# A minibinder at the tyrosine loop of a NUDIX protein

A loop tyrosine, flanked by threonine and lysine, marks this site on a NUDIX domain-containing protein from Streptomyces. The site also includes acidic side chains, several arginines and a hydrophobic pocket lined by strands.

Target sequence, possibly one domain of the protein: MNTVAVGASAGALVTDEQGRVLLVKPTYKAGWNFPGGRIDVGENPSAACARELREELGLELAVGELMVHAWVLLPDGRAHVYYVFDAGVLAAVRCEAIVLPVDELSEHRFMKPDDIGPDVLPAPACGLWQATLKARTTRRPCYIEEIDLRGER

Starting minibinder: MTKEEIADELIRIYQEKGFEAFTKRAREVDDFEAIDIAEIAEEKIEELGIPKSAEVEKILRILKRKNGF

The two are predicted to dock like this:
């Protein structure tokens, strides 16, 4: 019997006091992304999210409720599971305190939700963002399976 | 190029030209194949006796992170 093995990543919705969304720009791939990263052996998803926020932003942020749980099919048919957590509103003084690991993240930006499209967030992140918006509006976590990258190269 | 050939190339670039050159080449690696390439590179690094310094751990982490957040 063959069972699935999946990769897993945890990221965060962080907003400023104007409701703009914090995105980071990796040096090693195109586009922007949520702050976050892969879940390590022995971590639960919320712990991984908190660790990545410390590593990527230099900040201790309270990781709140789950917003998105996504089962994503990669181009080769393998699955990758994504968790997006609400990490809350960041006061201006804390926004000014962000320190990036510049070898891995070249910049950060607080972007208005309406400006965040597929040109900002390549797949699968754009689908995760749409689910995040839905979760914010409904105030309920969003489980999704419709992000399917099979056949993309 | 096969995944093994890409892993060999990345290791060679890192050894000969350093971290910045590695990152530039790694950006061109397919995001969704990069985890497999990282696993191959890690095995080859061990076989070659290359010390697993903080920088070597970083290059492997960058490849592994191309898929994901």
């Amino acid at each position: 019997m063959n069972t699935v093995a999946v990769g897993a990543s945890a990221g965060a919705l962080v907003t400023d006091e104007q409701g703009r969304v914090l995105l980071v720009k990796p040096t090693y791939k195109a586009g922007w992304n949520f702050p976050g990263g892969r879940i390590d052996v022995g971590e639960n998803p919320s712990a991984a999210c908190a660790r990545e926020l410390r590593e990527e932003l230099g900040l201790e942020l309270a990781v709140g409720e789950l917003m998105v749980h996504a089962w994503v099919l990669l181009p080769d048919g393998r699955a990758h599971v994504y968790y997006v957590f609400d990490a809350g509103v960041l006061a201006a003084v804390r926004c000014e305190a962000i320190v990036l690991p510049v070898d891995e993240l070249s910049e950060h930006r607080f972007m208005k939700p309406d400006d965040i499209g597929p040109d900002v967030l390549p797949a699968p992140a754009c689908g995760l963002w749409q689910a995040t918006l839905k979760a914010r509006t409904t105030r309920r976590p969003c489980y999704i399976e419709e992000i399917d990258l099979r056949g993309e190269r | 190029m096969t995944k093994e050939e890409i892993a060999d190339e990345l290791i060679r670039i890192y050894q000969e030209k350093g971290f910045e050159a590695f990152t530039k080449r790694a950006r061109e690696v397919d995001d969704f194949e990069a985890i497999d390439i990282a696993e191959i590179a890690e095995e080859k690094i061990e076989e070659l006796g290359i010390p697993k310094s903080a920088e070597v751990e970083k290059i492997l982490r960058i490849l592994k992170r191309k898929n994901g957040f």

All structures and changes in binding described here were computed, not measured. Each variant was built on the best design so far, called the reference, and compared with it.

## 1. Binder positions 8, 32 and 62

D8E, F32Y and I62L together caused a large predicted loss. Position 8, in helix 1, had no lasting contact either way, and L62 in helix 4 still lay against target Y28 and E104. The loop residue F32 had rested on target L74, P75 and L149; tyrosine lost L149. A hydroxyl may suit this nonpolar patch poorly, though its effect was not isolated.

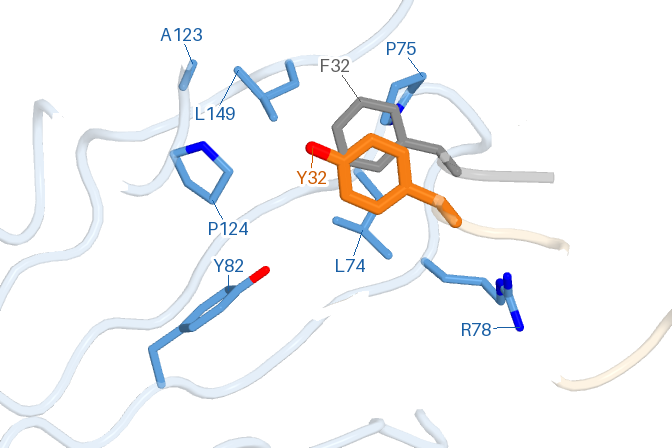
F32Y near target L74, P75 and L149, with the old side chain gray, the new one orange and target residues blue. Dashes in these pictures mark polar contacts in a single prediction; the discussion ignores those that don't recur across predictions.

## 2. Binder positions 62 and 64

With I62F and K64Y, both in helix 4, the modelled interface deteriorated sharply. Phenylalanine kept isoleucine's contact with target Y28 but lost E104, perhaps because a rigid ring fitted less well between them. Position 64 only grazed target R38, before and after.

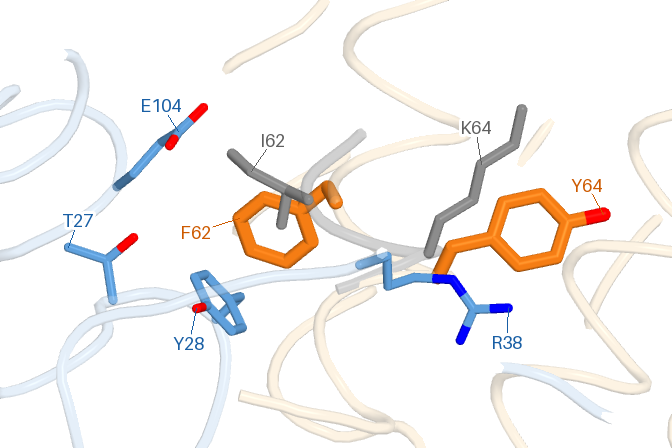
I62F and K64Y beside target Y28, R38 and E104.

## 3. Binder positions 19, 35 and 66

The combination of F19R, I35Q and K66W ranked far worse. In the reference, F19 in helix 2 touched target D103, I35 in helix 3 touched R38, and K66 in helix 4 lay along Y28 and hydrogen-bonded to its backbone. The variant could not be placed reliably on the target, leaving the cause unresolved.

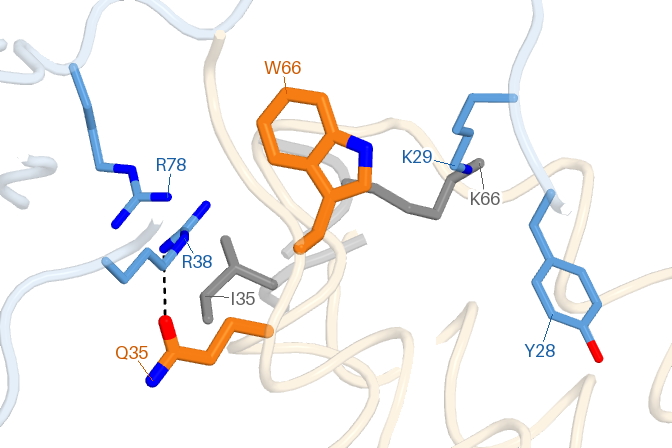
K66W and I35Q with target Y28, K29, R38 and R78.

## 4. Binder positions 27 and 61

R27K and R61K made a poorer predicted binder. In helix 2, K27 still touched target Y28 but lacked arginine's hydrogen bond to the T27 backbone. In helix 4, K61 kept the salt bridge to target E104 and added one to E55. Both charges were conserved, so the reach and hydrogen-bonding geometry of arginine may have mattered.

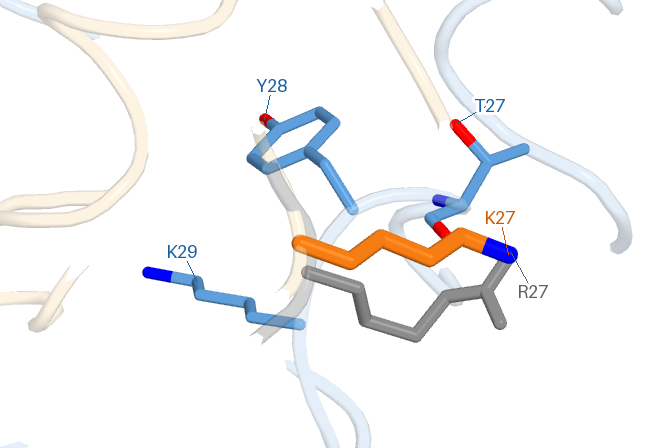
R27K beside target T27, Y28 and K29.

## 5. Binder positions 27, 35 and 67

R27E, I35A and N67A were predicted to be very damaging. They reversed the charge beside target Y28, shortened the side chain against R38, and removed the amide in the binder's C-terminal tail that had hydrogen-bonded to target H80. No dependable model of the complex emerged to separate these effects.

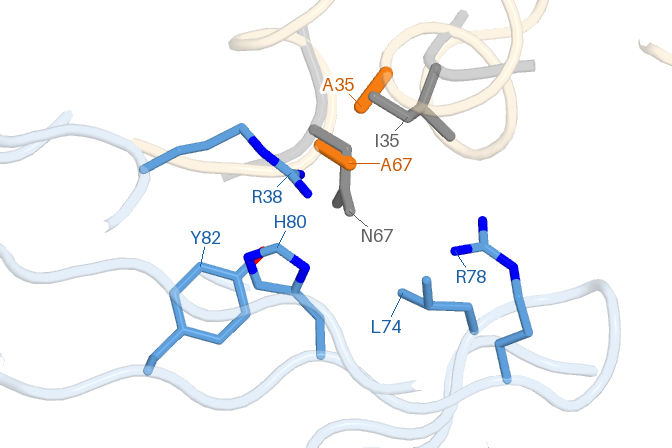
N67A and I35A near target R38, L74 and H80.

## 6. Binder positions 61 and 62

A large predicted loss followed R61Q and I62L. Leucine preserved the contacts with target Y28 and E104, whereas neutral glutamine gave up the salt bridge to E104 and found no stable partner. Binder R27 also lost its bond to the target T27 backbone. The missing charge pair was a plausible cause.

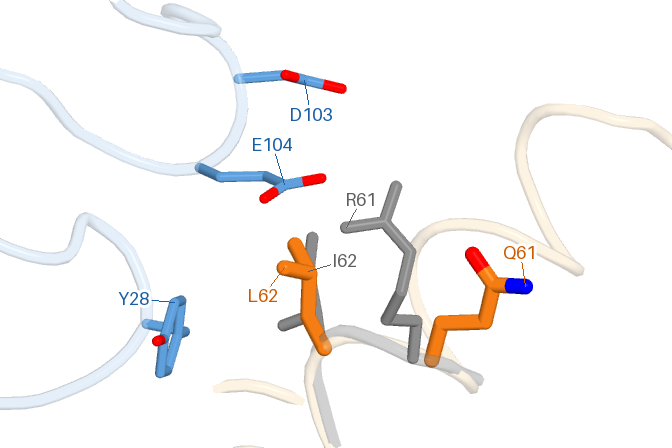
I62L and R61Q near target Y28, D103 and E104.

## 7. Binder positions 36 and 65

The variant carrying D36W and R65Y ranked much worse. D36 in helix 3 had formed a salt bridge with target R78, while R65 in helix 4 had paired with target E52, E56 and E104. Aromatic rings cannot supply those charges, which may explain the result, although the new binding arrangement was uncertain.

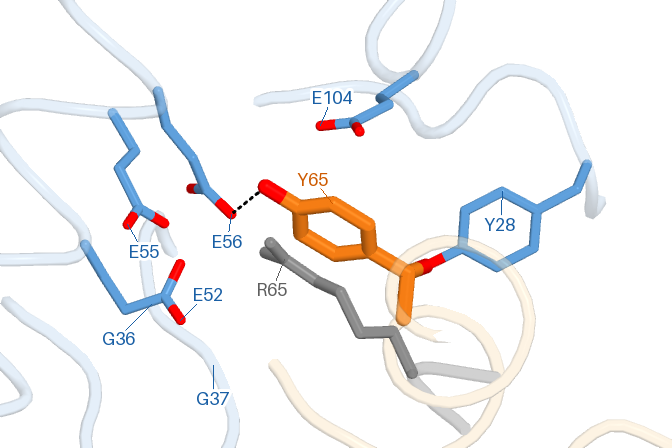
R65Y with target Y28, G36, E52, E56 and E104.

## 8. Binder positions 32 and 61

Pairing F32Y with R61I gave a far poorer predicted binder. It brought a hydroxyl to the position facing target L74, P75 and L149, and removed the cation facing E104. Either change could have hurt, and the model was too uncertain to show new contacts.

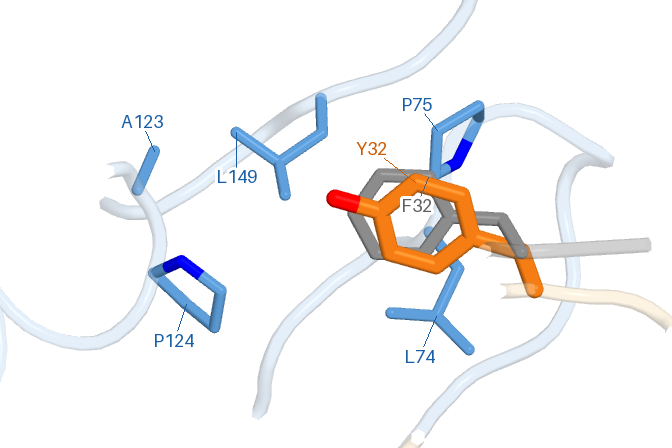
F32Y beside target L74, P75, P124 and L149.

## 9. Binder positions 36 and 61

D36F and R61E also produced a steep predicted loss. Phenylalanine removed an acid from the vicinity of target D76, but also the salt bridge to R78. Glutamate put a negative charge where arginine had paired with target E104. Repulsion was a reasonable inference, though no trustworthy pose supported it.

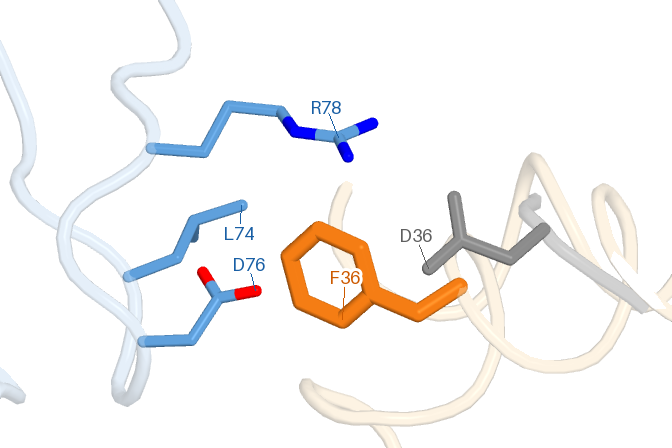
D36F near target L74, D76 and R78.

## 10. Binder positions 67 and 69

With N67L and F69M in the tail, the modelled interface improved, and this variant became the reference. L67 lost asparagine's hydrogen bond to target H80 but still lay against L74 and H80 and kept the backbone bond to R38. M69 retained target G11, F34, G36 and Y82 while losing S9, A10, V84 and L128. Because the pocket was less fully occupied, a nonpolar leucine beside L74 seemed the likelier source of the gain, though neither mutation was tried alone.

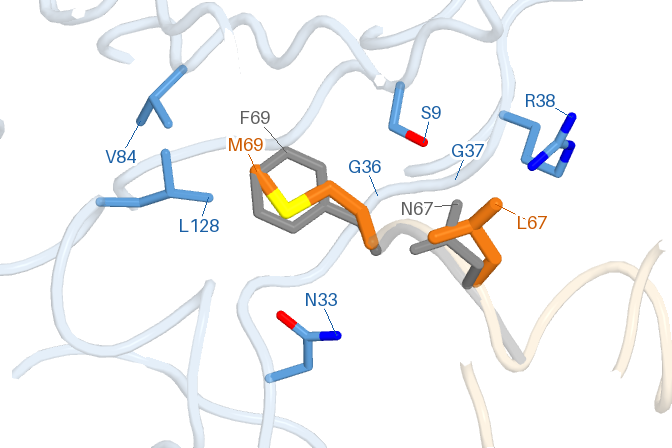
F69M and N67L among target S9, G36, R38, V84 and L128.

## 11. Binder positions 61 and 66

R61N and K66Y ranked far below the new reference. Asparagine removed the charge that had paired with target E104, and tyrosine replaced the flexible lysine that had hydrogen-bonded to the Y28 backbone. The complex was not modelled with confidence, so neither mutation could be singled out.

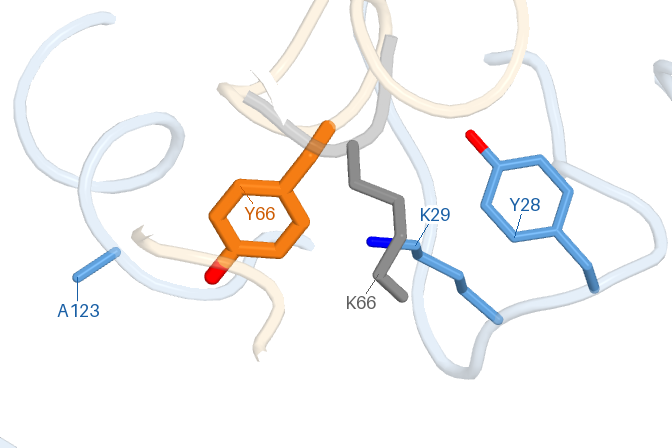
K66Y near target Y28, K29 and A123.

## 12. Binder positions 32 and 35

The modelled interface deteriorated greatly with F32L and I35P. In this reference, F32 spanned target L74, P75, P124 and L149; the smaller leucine reached only L74 and P75. Position 35 had little contact either way, but proline may have disturbed helix 3. Binder L67 also lost its contact with target H80.

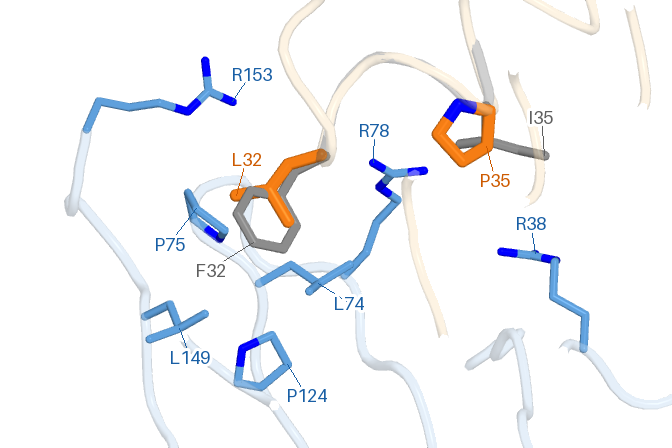
F32L and I35P near target R38, L74, P75, P124 and L149.

## 13. Binder positions 23, 65 and 69

T23I, R65K and M69F brought a predicted gain and were carried forward. I23 in helix 2 touched target T27, as threonine had. K65 lost a hydrogen bond to target Y28 but kept the salt bridges to E52 and E56 and the bond to the G36 backbone. The restored F69 regained target S9, A10, V84 and L128. Fuller occupation of the pocket probably helped, although the other mutations may have contributed.

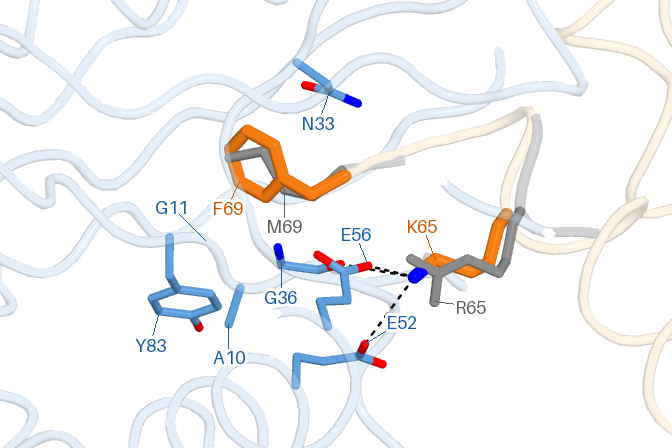
M69F and R65K with target A10, G11, G36, E52 and E56.

## 14. Binder positions 62 and 64

I62L with K64R was predicted to be advantageous and gave the next reference. The mutated residues did not explain why: L62 met target Y28 and E104 as before, and R64 only brushed R38. Elsewhere, binder R27 gained a bond to the target P26 backbone, and both R27 and K66 settled against target K29. Leucine at position 62 had also appeared in variants 1 and 6, whose losses may therefore have come from the accompanying mutations.

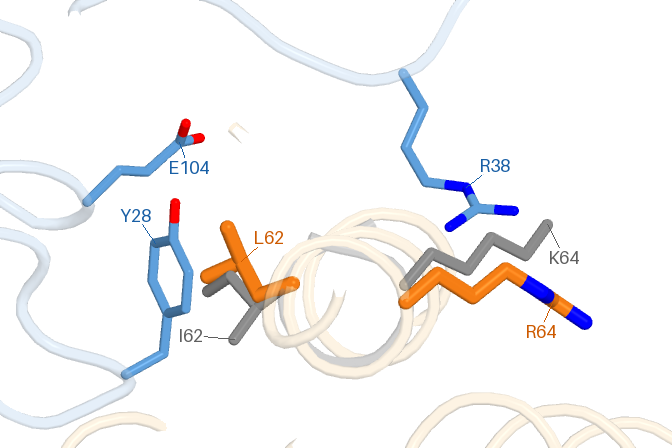
I62L and K64R beside target Y28, R38 and E104.

## 15. Binder positions 68 and 69

G68A and F69H, at the end of the tail, ranked far worse. Alanine touched target G37 but lost glycine's backbone bonds to K29 and N33. Histidine hydrogen-bonded to the target F34 backbone, yet lost much of the pocket, including Y82, V84 and L128. The added methyl may have displaced the tail, and a polar ring probably suited the hydrophobic lining poorly.

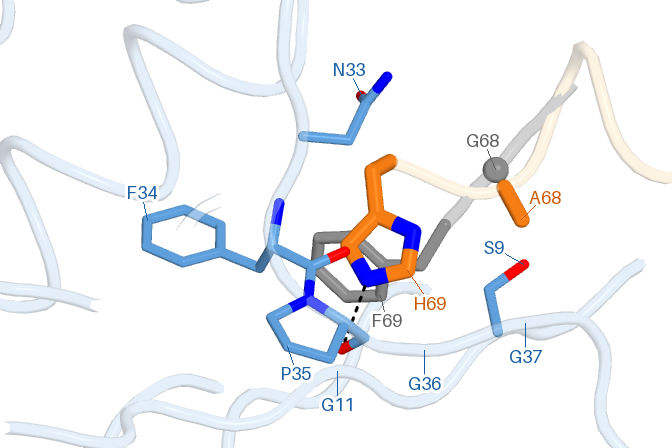
F69H and G68A near target S9, G11, N33, F34 and G37.

## 16. Binder positions 19, 33 and 67

F19H, E33Q and L67N led to a large predicted loss, so the reference stood. H19 no longer touched target D103, and Q33 in helix 3 lost glutamate's salt bridge to target R153. N67 recovered its hydrogen bond to target H80, which did not rescue the variant. This agreed with a preference for leucine there without proving it.

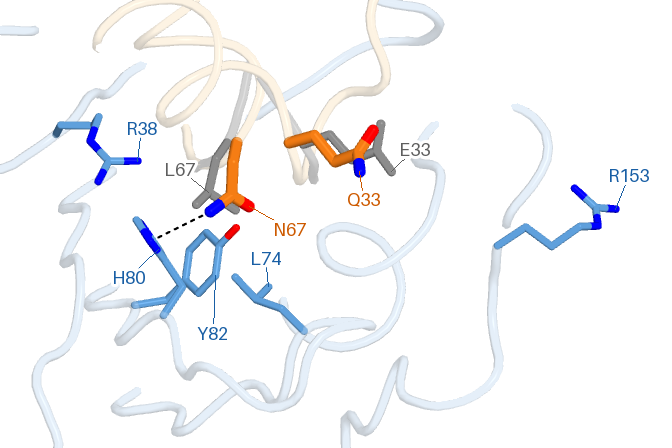
L67N and E33Q near target R38, L74, H80 and R153.

## The resulting design

Variant 14 was the best overall, ranking far better than the start with a confidently modelled interface. It carried T23I, I62L, K64R, R65K and N67L.

Final sequence: MTKEEIADELIRIYQEKGFEAFIKRAREVDDFEAIDIAEIAEEKIEELGIPKSAEVEKILRLLRKKLGF

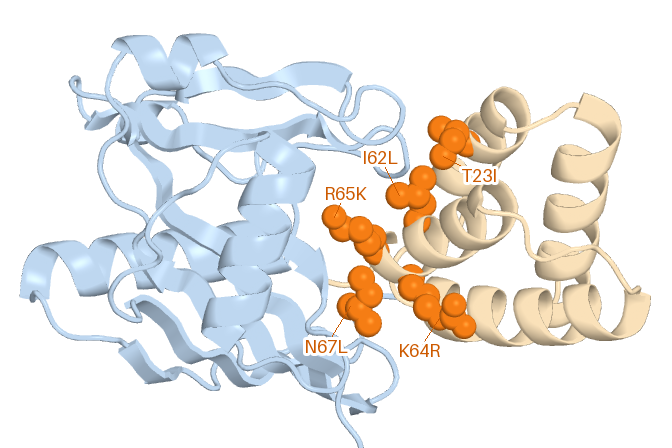
The final complex, with the target pale blue, the binder pale orange and side chains that differ from the start as orange spheres.

## What the predictions favor

Mutations always came in groups, so each preference is an inference. The predictions favor a binder tail with leucine at 67 against target L74 and H80, glycine at 68 for backbone bonding, and phenylalanine at 69 in the pocket formed by target F34, Y82, V84 and L128. Methionine at 69 was tolerated alongside L67. Phenylalanine at binder position 32 covered the patch of target L74, P75, P124 and L149 more fully than tyrosine or leucine.

Around target Y28, they favor binder R27 and K66 bonding to the loop backbone, with an aliphatic side chain at 62. Charges should be complementary: arginine at 61 for target E104, lysine or arginine at 65 for E52 and E56, and acids at 33 and 36 for R153 and R78.

The changes to avoid are those that accompanied large predicted losses: removing or reversing these charges, placing aromatic rings at binder positions 36, 62, 65 or 66, putting proline in helix 3, and ending the tail with alanine and histidine.